The target is a DNA-binding transcriptional regulator of the ArsR family from Acetoanaerobium noterae: MDSNTPTSTVLKPDKYNHLSKVCKALSSPKRLLIIDLICDGPKPVEKIANRSGMTIANTSQHLQTLLEAKFVKFEKKGLYSIYRLSNPAVENILHNIQDL

The starting design is a helical minibinder of 83 residues: SKEEKEKAKKMEKYLSIALLIALSVVEVKKDATKEQQKELNELAKTMAKEVKKAIKKDDAEELRETVKKSFEKLMAIGDKVYN

The site is mostly helical, and the binder meets it with its first and third helices. On one side, binder Y14, I17, R64, V67, K68 and F71 gather around target L100, while binder K13 forms a salt bridge with target D99. Binder F71 also reaches target L32 and I97, and binder L20 lies against target L26. On the other side, binder E27, M75, D79, Y82 and N83 engage the target stretch from S20 to L32. All structures and outcomes described here come from computation, and none from experimental measurement.

The first design makes the replacements K68R, M75L and G78L in the binder's third helix, and predicted binding suffers. Beforehand, binder K68 hydrogen-bonds to the backbone of target L100, binder M75 rests on target S27, P29 and L32, and binder G78 just grazes target S27. Leucine in place of glycine could crowd the interface, but the new design cannot be placed reliably, so the cause stays open. The starting design is retained.

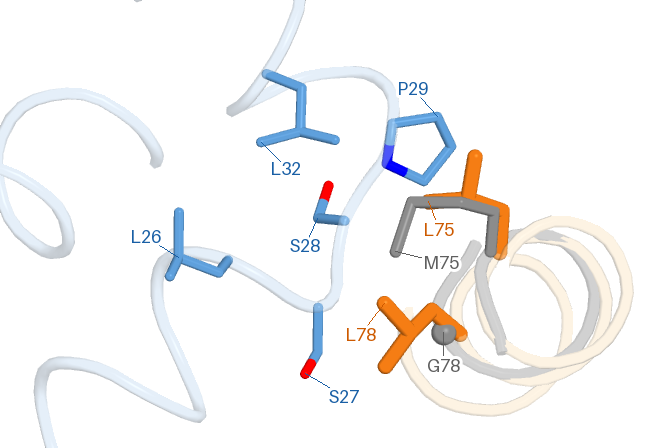
M75L and G78L are overlaid on the earlier design's pose near target S27, P29 and L32, with old side chains in gray, new ones in orange and target residues in blue. In every panel, a dashed line is a polar contact in that particular model; some don't hold up in repeat predictions, and the text doesn't count them.

In the presence of I17L, S24T and V51A, modelled binding to the target appears diminished. In the starting design, binder I17 lies against target N96 and L100, binder S24 only brushes target C23 and S27, and binder V51, in the second helix, has no lasting contact. No dependable arrangement emerges to show which replacement is responsible, and none is kept.

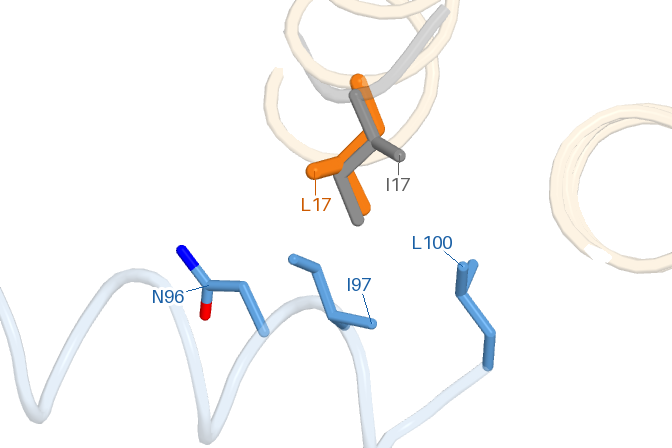
I17L is shown beside target N96, I97 and L100.

It is S24I and N83P whose consequences come next: predicted binding improves greatly. Where serine makes only glancing contact, binder I24 packs against target C23, L26 and S27, plausibly filling a partly nonpolar space too large for serine. At the binder's C-terminus, backbone hydrogen bonding moves from target K30 to target N58 and H62, perhaps because proline restricts the shape of the tail. Either replacement may supply the gain, and both enter the best design so far.

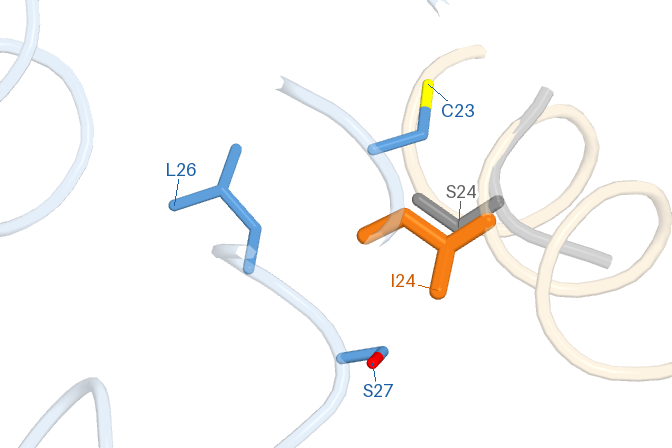
S24I is shown with target C23, L26 and S27.

Binding to the target under I24V and F71L is predicted to be severely impaired. Both replacements shrink a hydrophobic binder side chain: I24 covers target C23, L26 and S27, and F71 covers target L32 and I97. Looser packing is a reasonable inference, although the new complex is too uncertain to inspect. The best design so far stands.

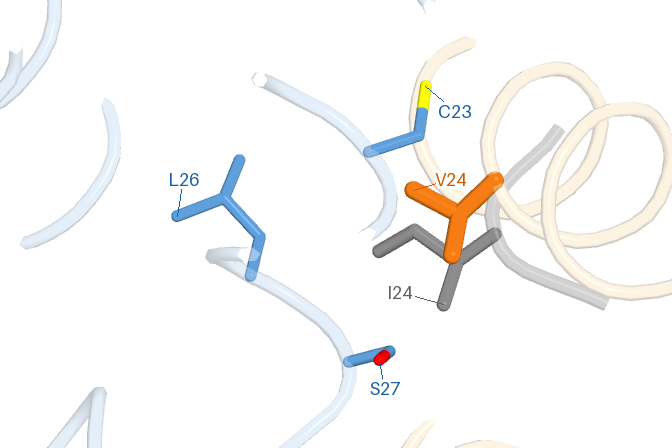
I24V is shown against target C23, L26 and S27.

The combined I17L and I21V change seems to help computed binding. Binder L17 touches target N96 and L100 just as isoleucine does, and binder position 21, also in the first helix, makes no persistent contact in either form. Elsewhere, binder F71 gains contact with target L100. A small adjustment of neighbouring side chains may seat the ring better, though the roles of the two replacements cannot be separated. Both are carried forward.

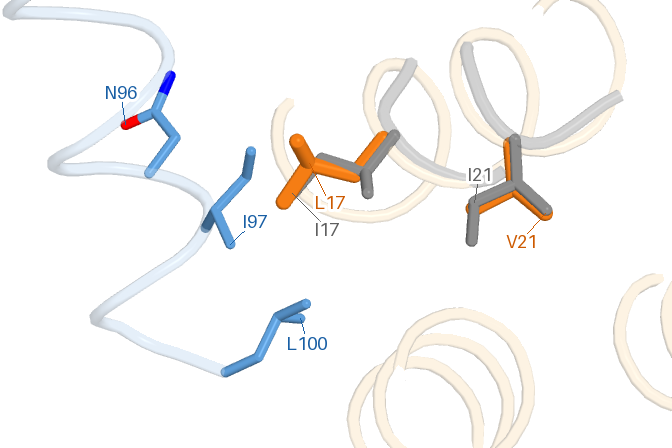
I17L and I21V are shown with target N96, I97 and L100.

As for V28Q, M75R and P83A, predicted binding suffers badly. Previously, binder V28 skims target S27, binder M75 lies on target S27 and P29, and the backbone of binder P83 bonds to target N58. Arginine brings a charge to a packing position near target K30, and alanine relaxes the tail. Either could be costly, but there is no trustworthy structure to confirm it, and the design is set aside.

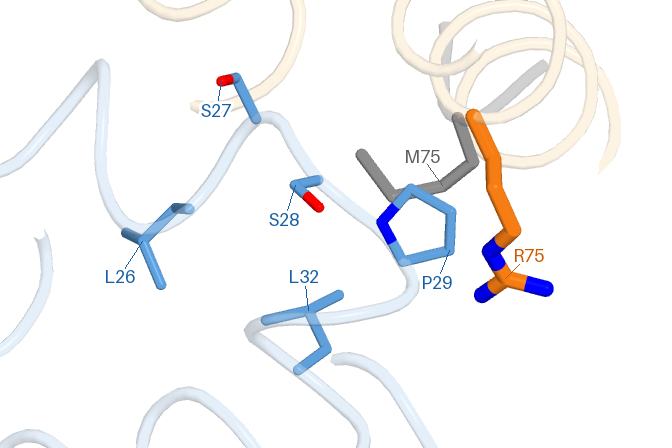
M75R is superimposed on the earlier design's pose near target S27, P29 and L32.

With K5A, E12K and T66A present, modelled binding appears enhanced. Binder positions 5 and 12 belong to the first helix and position 66 to the third, and none holds a steady contact with the target before or after. The contacts therefore do not explain the gain, though alanine's preference for helices may play a part. All three replacements join the best design so far.

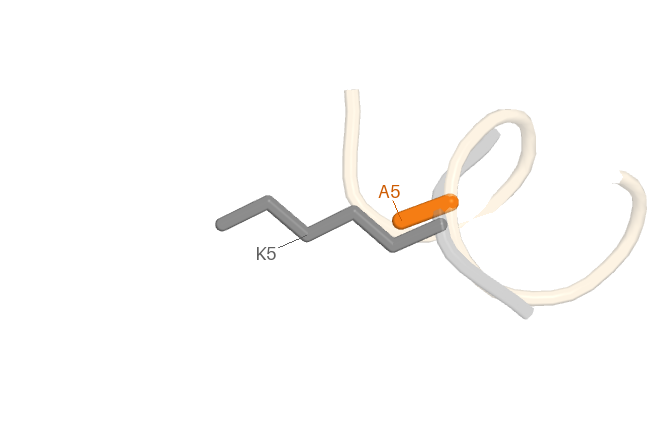
K5A is shown with no target residue near enough to be drawn.

Next come I24S and Y82K, and predicted binding worsens sharply. Serine returns to the position where binder I24 packs on target C23, L26 and S27. Lysine replaces the ring of binder Y82, which leans from the terminal loop onto target K24 and S27. Lost packing and repulsion between lysines are both plausible, but the binder's placement is unresolved. Neither replacement is adopted.

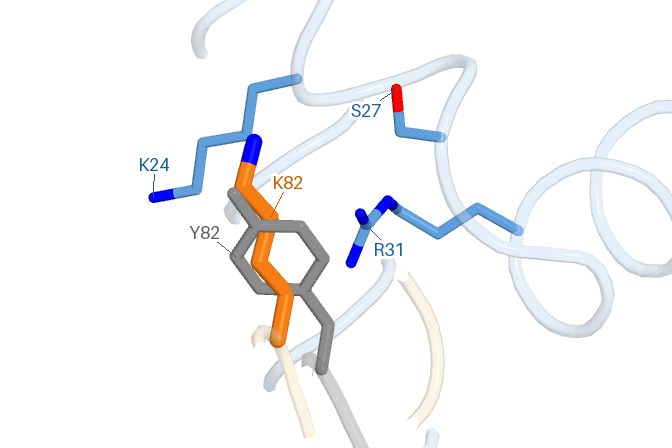
Y82K is shown near target K24, S27 and R31.

Computed binding under K13A, E27N and F71W is strongly impaired. Binder A13 gives up the salt bridge to target D99 and the packing on target N96. Binder N27 keeps the hydrogen bond to target S20 but no longer reaches target K24. Binder W71, although larger than phenylalanine, loses target L32, which suggests that ring shape matters as well as size. Binder L17 picks up target I97, while binder P83 loses its bond to target N58. Several losses could contribute, and the design is dropped.

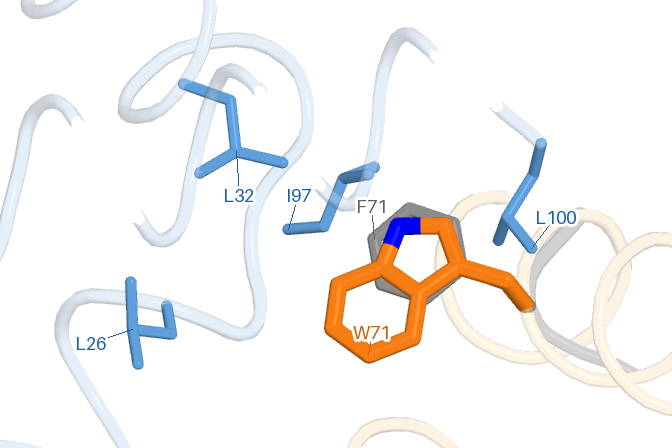
F71W is shown among target L26, L32, I97 and L100.

The K13V and R64K change seems to hurt predicted binding considerably. Binder V13 still touches target N96 but cannot form lysine's salt bridge with target D99. Binder K64 still touches target L100 but lacks arginine's hydrogen bond to that residue's backbone. Since packing survives at both positions, the missing polar interactions are the likely cost. The best design so far keeps K13 and R64.

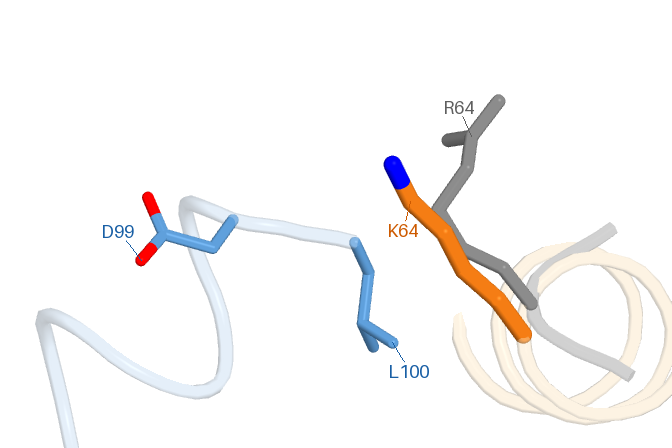
R64K is shown beside target D99 and L100.

On the matter of V28M and M75L, modelled binding suffers heavily. Binder M28 now packs against target S27, which valine scarcely reaches. Binder L75 holds target P29 but exchanges target S27 for L32, and binder F71 loses its own contact with target L32. The branched leucine may intrude on the ring's place, or the longer residue at 28 may shift the fit. New contacts need not make a better interface, and these are not carried forward.

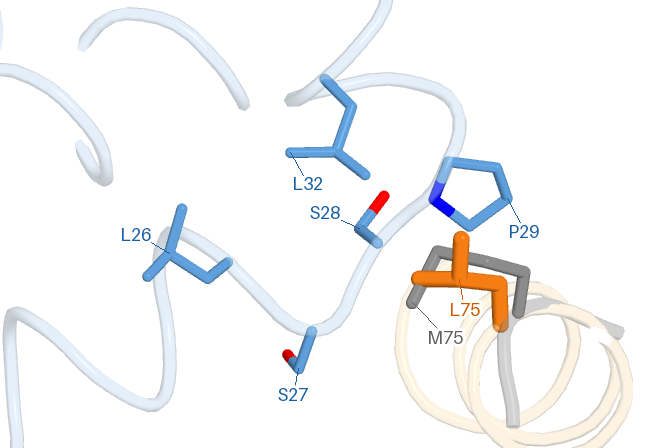
M75L is shown with the target segment L26 to P29 and target L32.

In the presence of E27M and F71L, predicted binding appears much diminished. Binder E27 hydrogen-bonds to target S20 and lies along target C23 and K24, a polar role that methionine is poorly equipped to fill. Leucine offers less surface than the ring of binder F71, which spans target L32, I97 and L100. These remain inferences, since no convincing bound arrangement is found. The best design so far is unchanged.

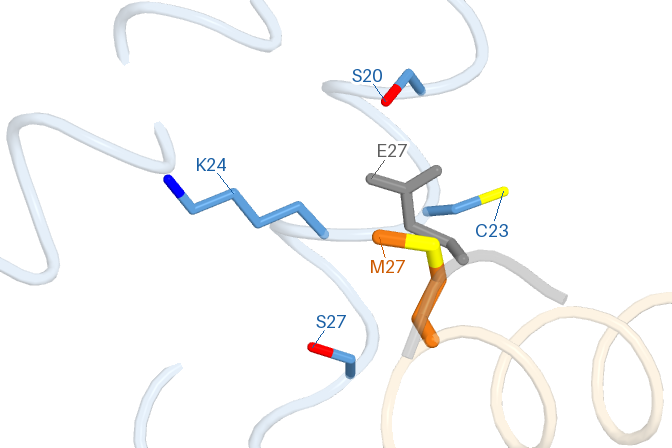
E27M is shown near target S20, C23, K24 and S27.

It is K13Y, F71Q and D79E that are considered next: computed binding worsens markedly. Tyrosine removes the binder charge that pairs with target D99, and glutamine puts a polar amide where the binder meets target L32, I97 and L100. Glutamate lengthens binder D79, which rests on target P29 and forms a salt bridge with target K30. The new contacts cannot be read with confidence, and the design is discarded.

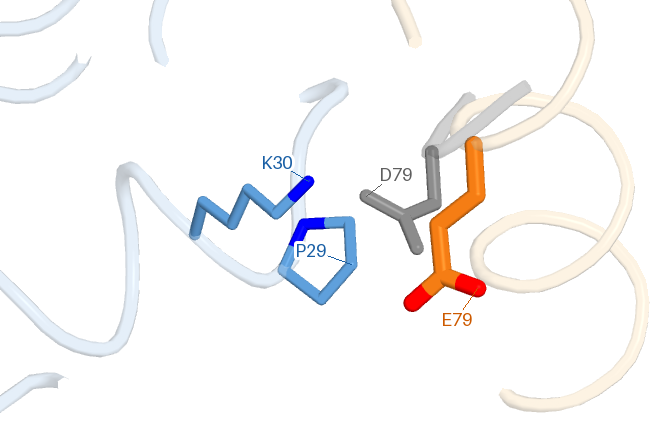
D79E is laid onto the earlier design's pose beside target P29 and K30.

Binding to the target under L17I and I24G is expected to be greatly impaired. Binder I17 retains target N96 and L100, but binder G24 loses target L26 and hardly meets target C23 and S27. Other contacts shift too. Binder R64 loses its hydrogen bond to target L100, binder Y82 leaves target S27, binder P83 switches from target N58 to H62, and binder L23 gains target C23. The pattern suggests an interface resettling around a gap, although reversing the earlier replacement at 17 may also contribute. Neither is kept.

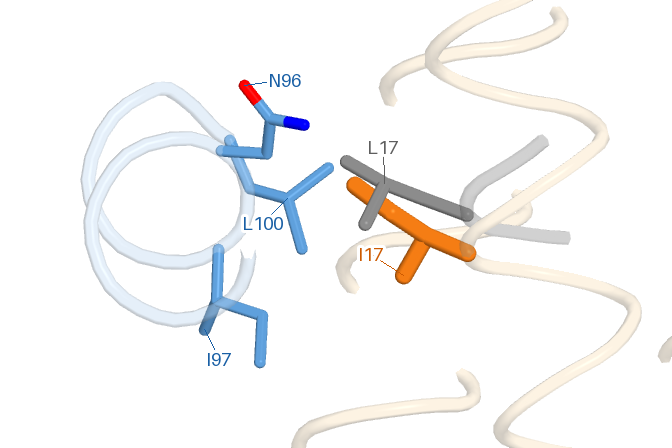
L17I is shown with target N96, I97 and L100.

The F71L and D79E change seems to hurt a great deal in the prediction. Both replacements preserve chemical class, with a hydrophobic residue at the position facing target L32, I97 and L100, and an acid at the one facing target P29 and K30. Yet the binder finds no well-defined position, which suggests that at least one of these sites depends on side-chain shape or length. The binder keeps F71 and D79.

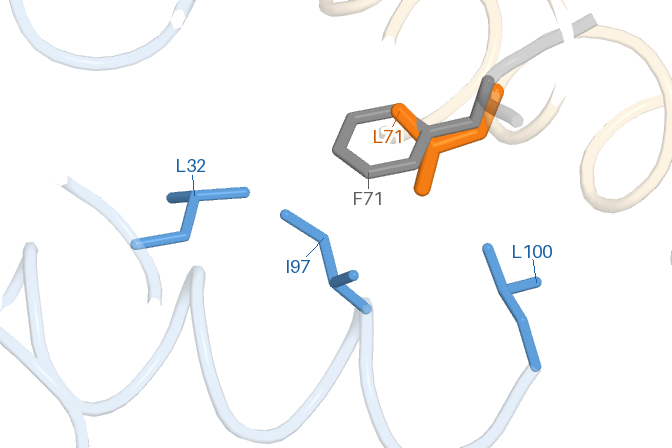
F71L is shown against target L32, I97 and L100.

As for E27Q and K68L, predicted binding suffers severely. Binder Q27 preserves glutamate's contacts, including the hydrogen bond to target S20, but offers no negative charge beside target K24. Binder L68 stays against target L100 without lysine's hydrogen bond to its backbone, and binder K13 slips off target N96. Poorer charge complementarity, the missing hydrogen bond or both may account for the result. The design is set aside.

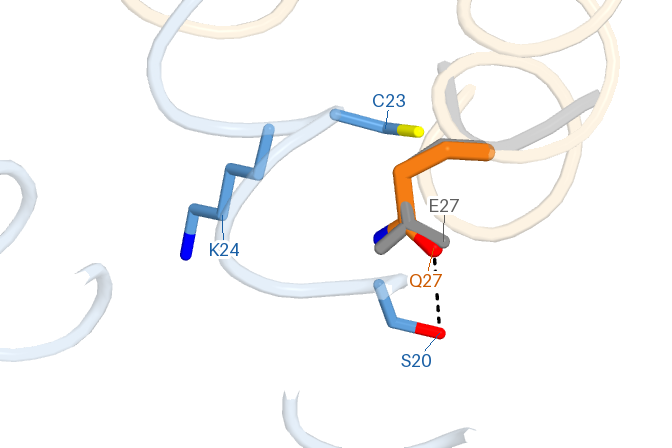
E27Q is shown beside target S20, C23 and K24.

With L15S, I24T and D79E present, modelled binding appears far weaker. Binder T24 keeps target C23 and S27 but loses the nonpolar target L26. Binder E79 remains on target P29 yet loses the salt bridge to target K30, so the same charge on a longer side chain does not reproduce the interaction. Binder position 15 has no regular target contact either way, though serine could unsettle its helix. None of the three is retained.

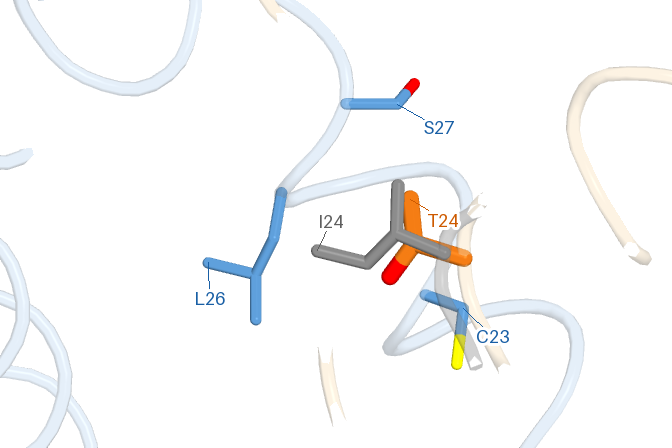
I24T is shown with target C23, L26 and S27.

It is E27G, M75F and D79R whose consequences follow: predicted binding worsens greatly. Glycine removes the binder side chain that bonds to target S20, phenylalanine puts a rigid ring where methionine lies over target S27 and P29, and arginine reverses the charge facing target K30. Each is a plausible liability, but the complex is too poorly defined to distinguish them, and the design is not kept.

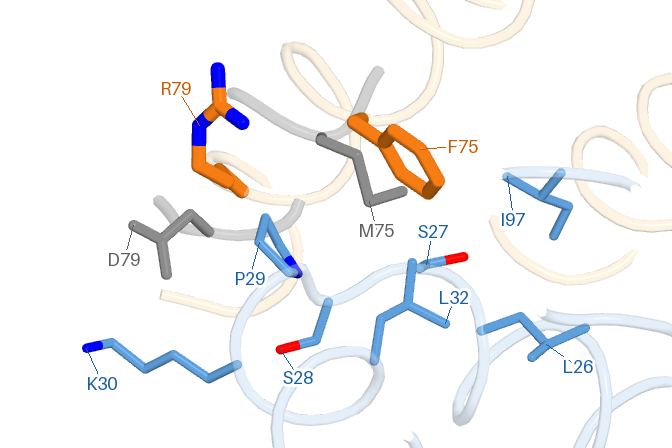
M75F and D79R are shown near target S27, P29, K30, L32 and I97.

The best design overall carries K5A, E12K, I17L, I21V, S24I, T66A and N83P. Its interface is modelled with confidence, and its predicted binding is far better than that of the starting design.

Its sequence is: SKEEAEKAKKMKKYLSLALLVALIVVEVKKDATKEQQKELNELAKTMAKEVKKAIKKDDAEELREAVKKSFEKLMAIGDKVYP

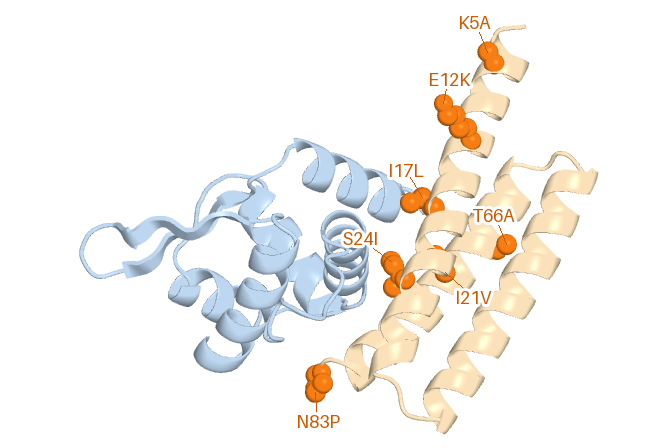
The whole final complex is shown with the target in pale blue, the binder in pale orange and the side chains that differ from the start as orange spheres.

Because every design combines replacements, preferences at single positions are inferred. The predictions favor a closely fitted hydrophobic centre. Binder I24 covers target C23, L26 and S27, with binder L20 also on target L26. Binder F71 spans target L32, I97 and L100, binder L17 and V67 help enclose target L100, and the flexible binder M75 lies over target S27 and P29.

Around this centre, the predictions favor polar side chains of suitable charge and reach. Binder K13 pairs with target D99, binder D79 with target K30, and binder E27 with target S20, while binder R64 and K68 hydrogen-bond to the backbone of target L100. In the favored tail, binder Y82 lies on target K24 and S27, and binder P83 presents its backbone to target N58.

The predictions disfavor designs that shrink binder I24, exchange F71 for a smaller, larger or polar residue, or put a branched, aromatic or charged residue in place of M75. They also disfavor designs that neutralize or reverse the charges around the centre. Even conservative replacements such as R64K, K68R and D79E appear only in designs with poorer predicted binding, so this target seems to ask for the geometry of each side chain as well as its chemical class.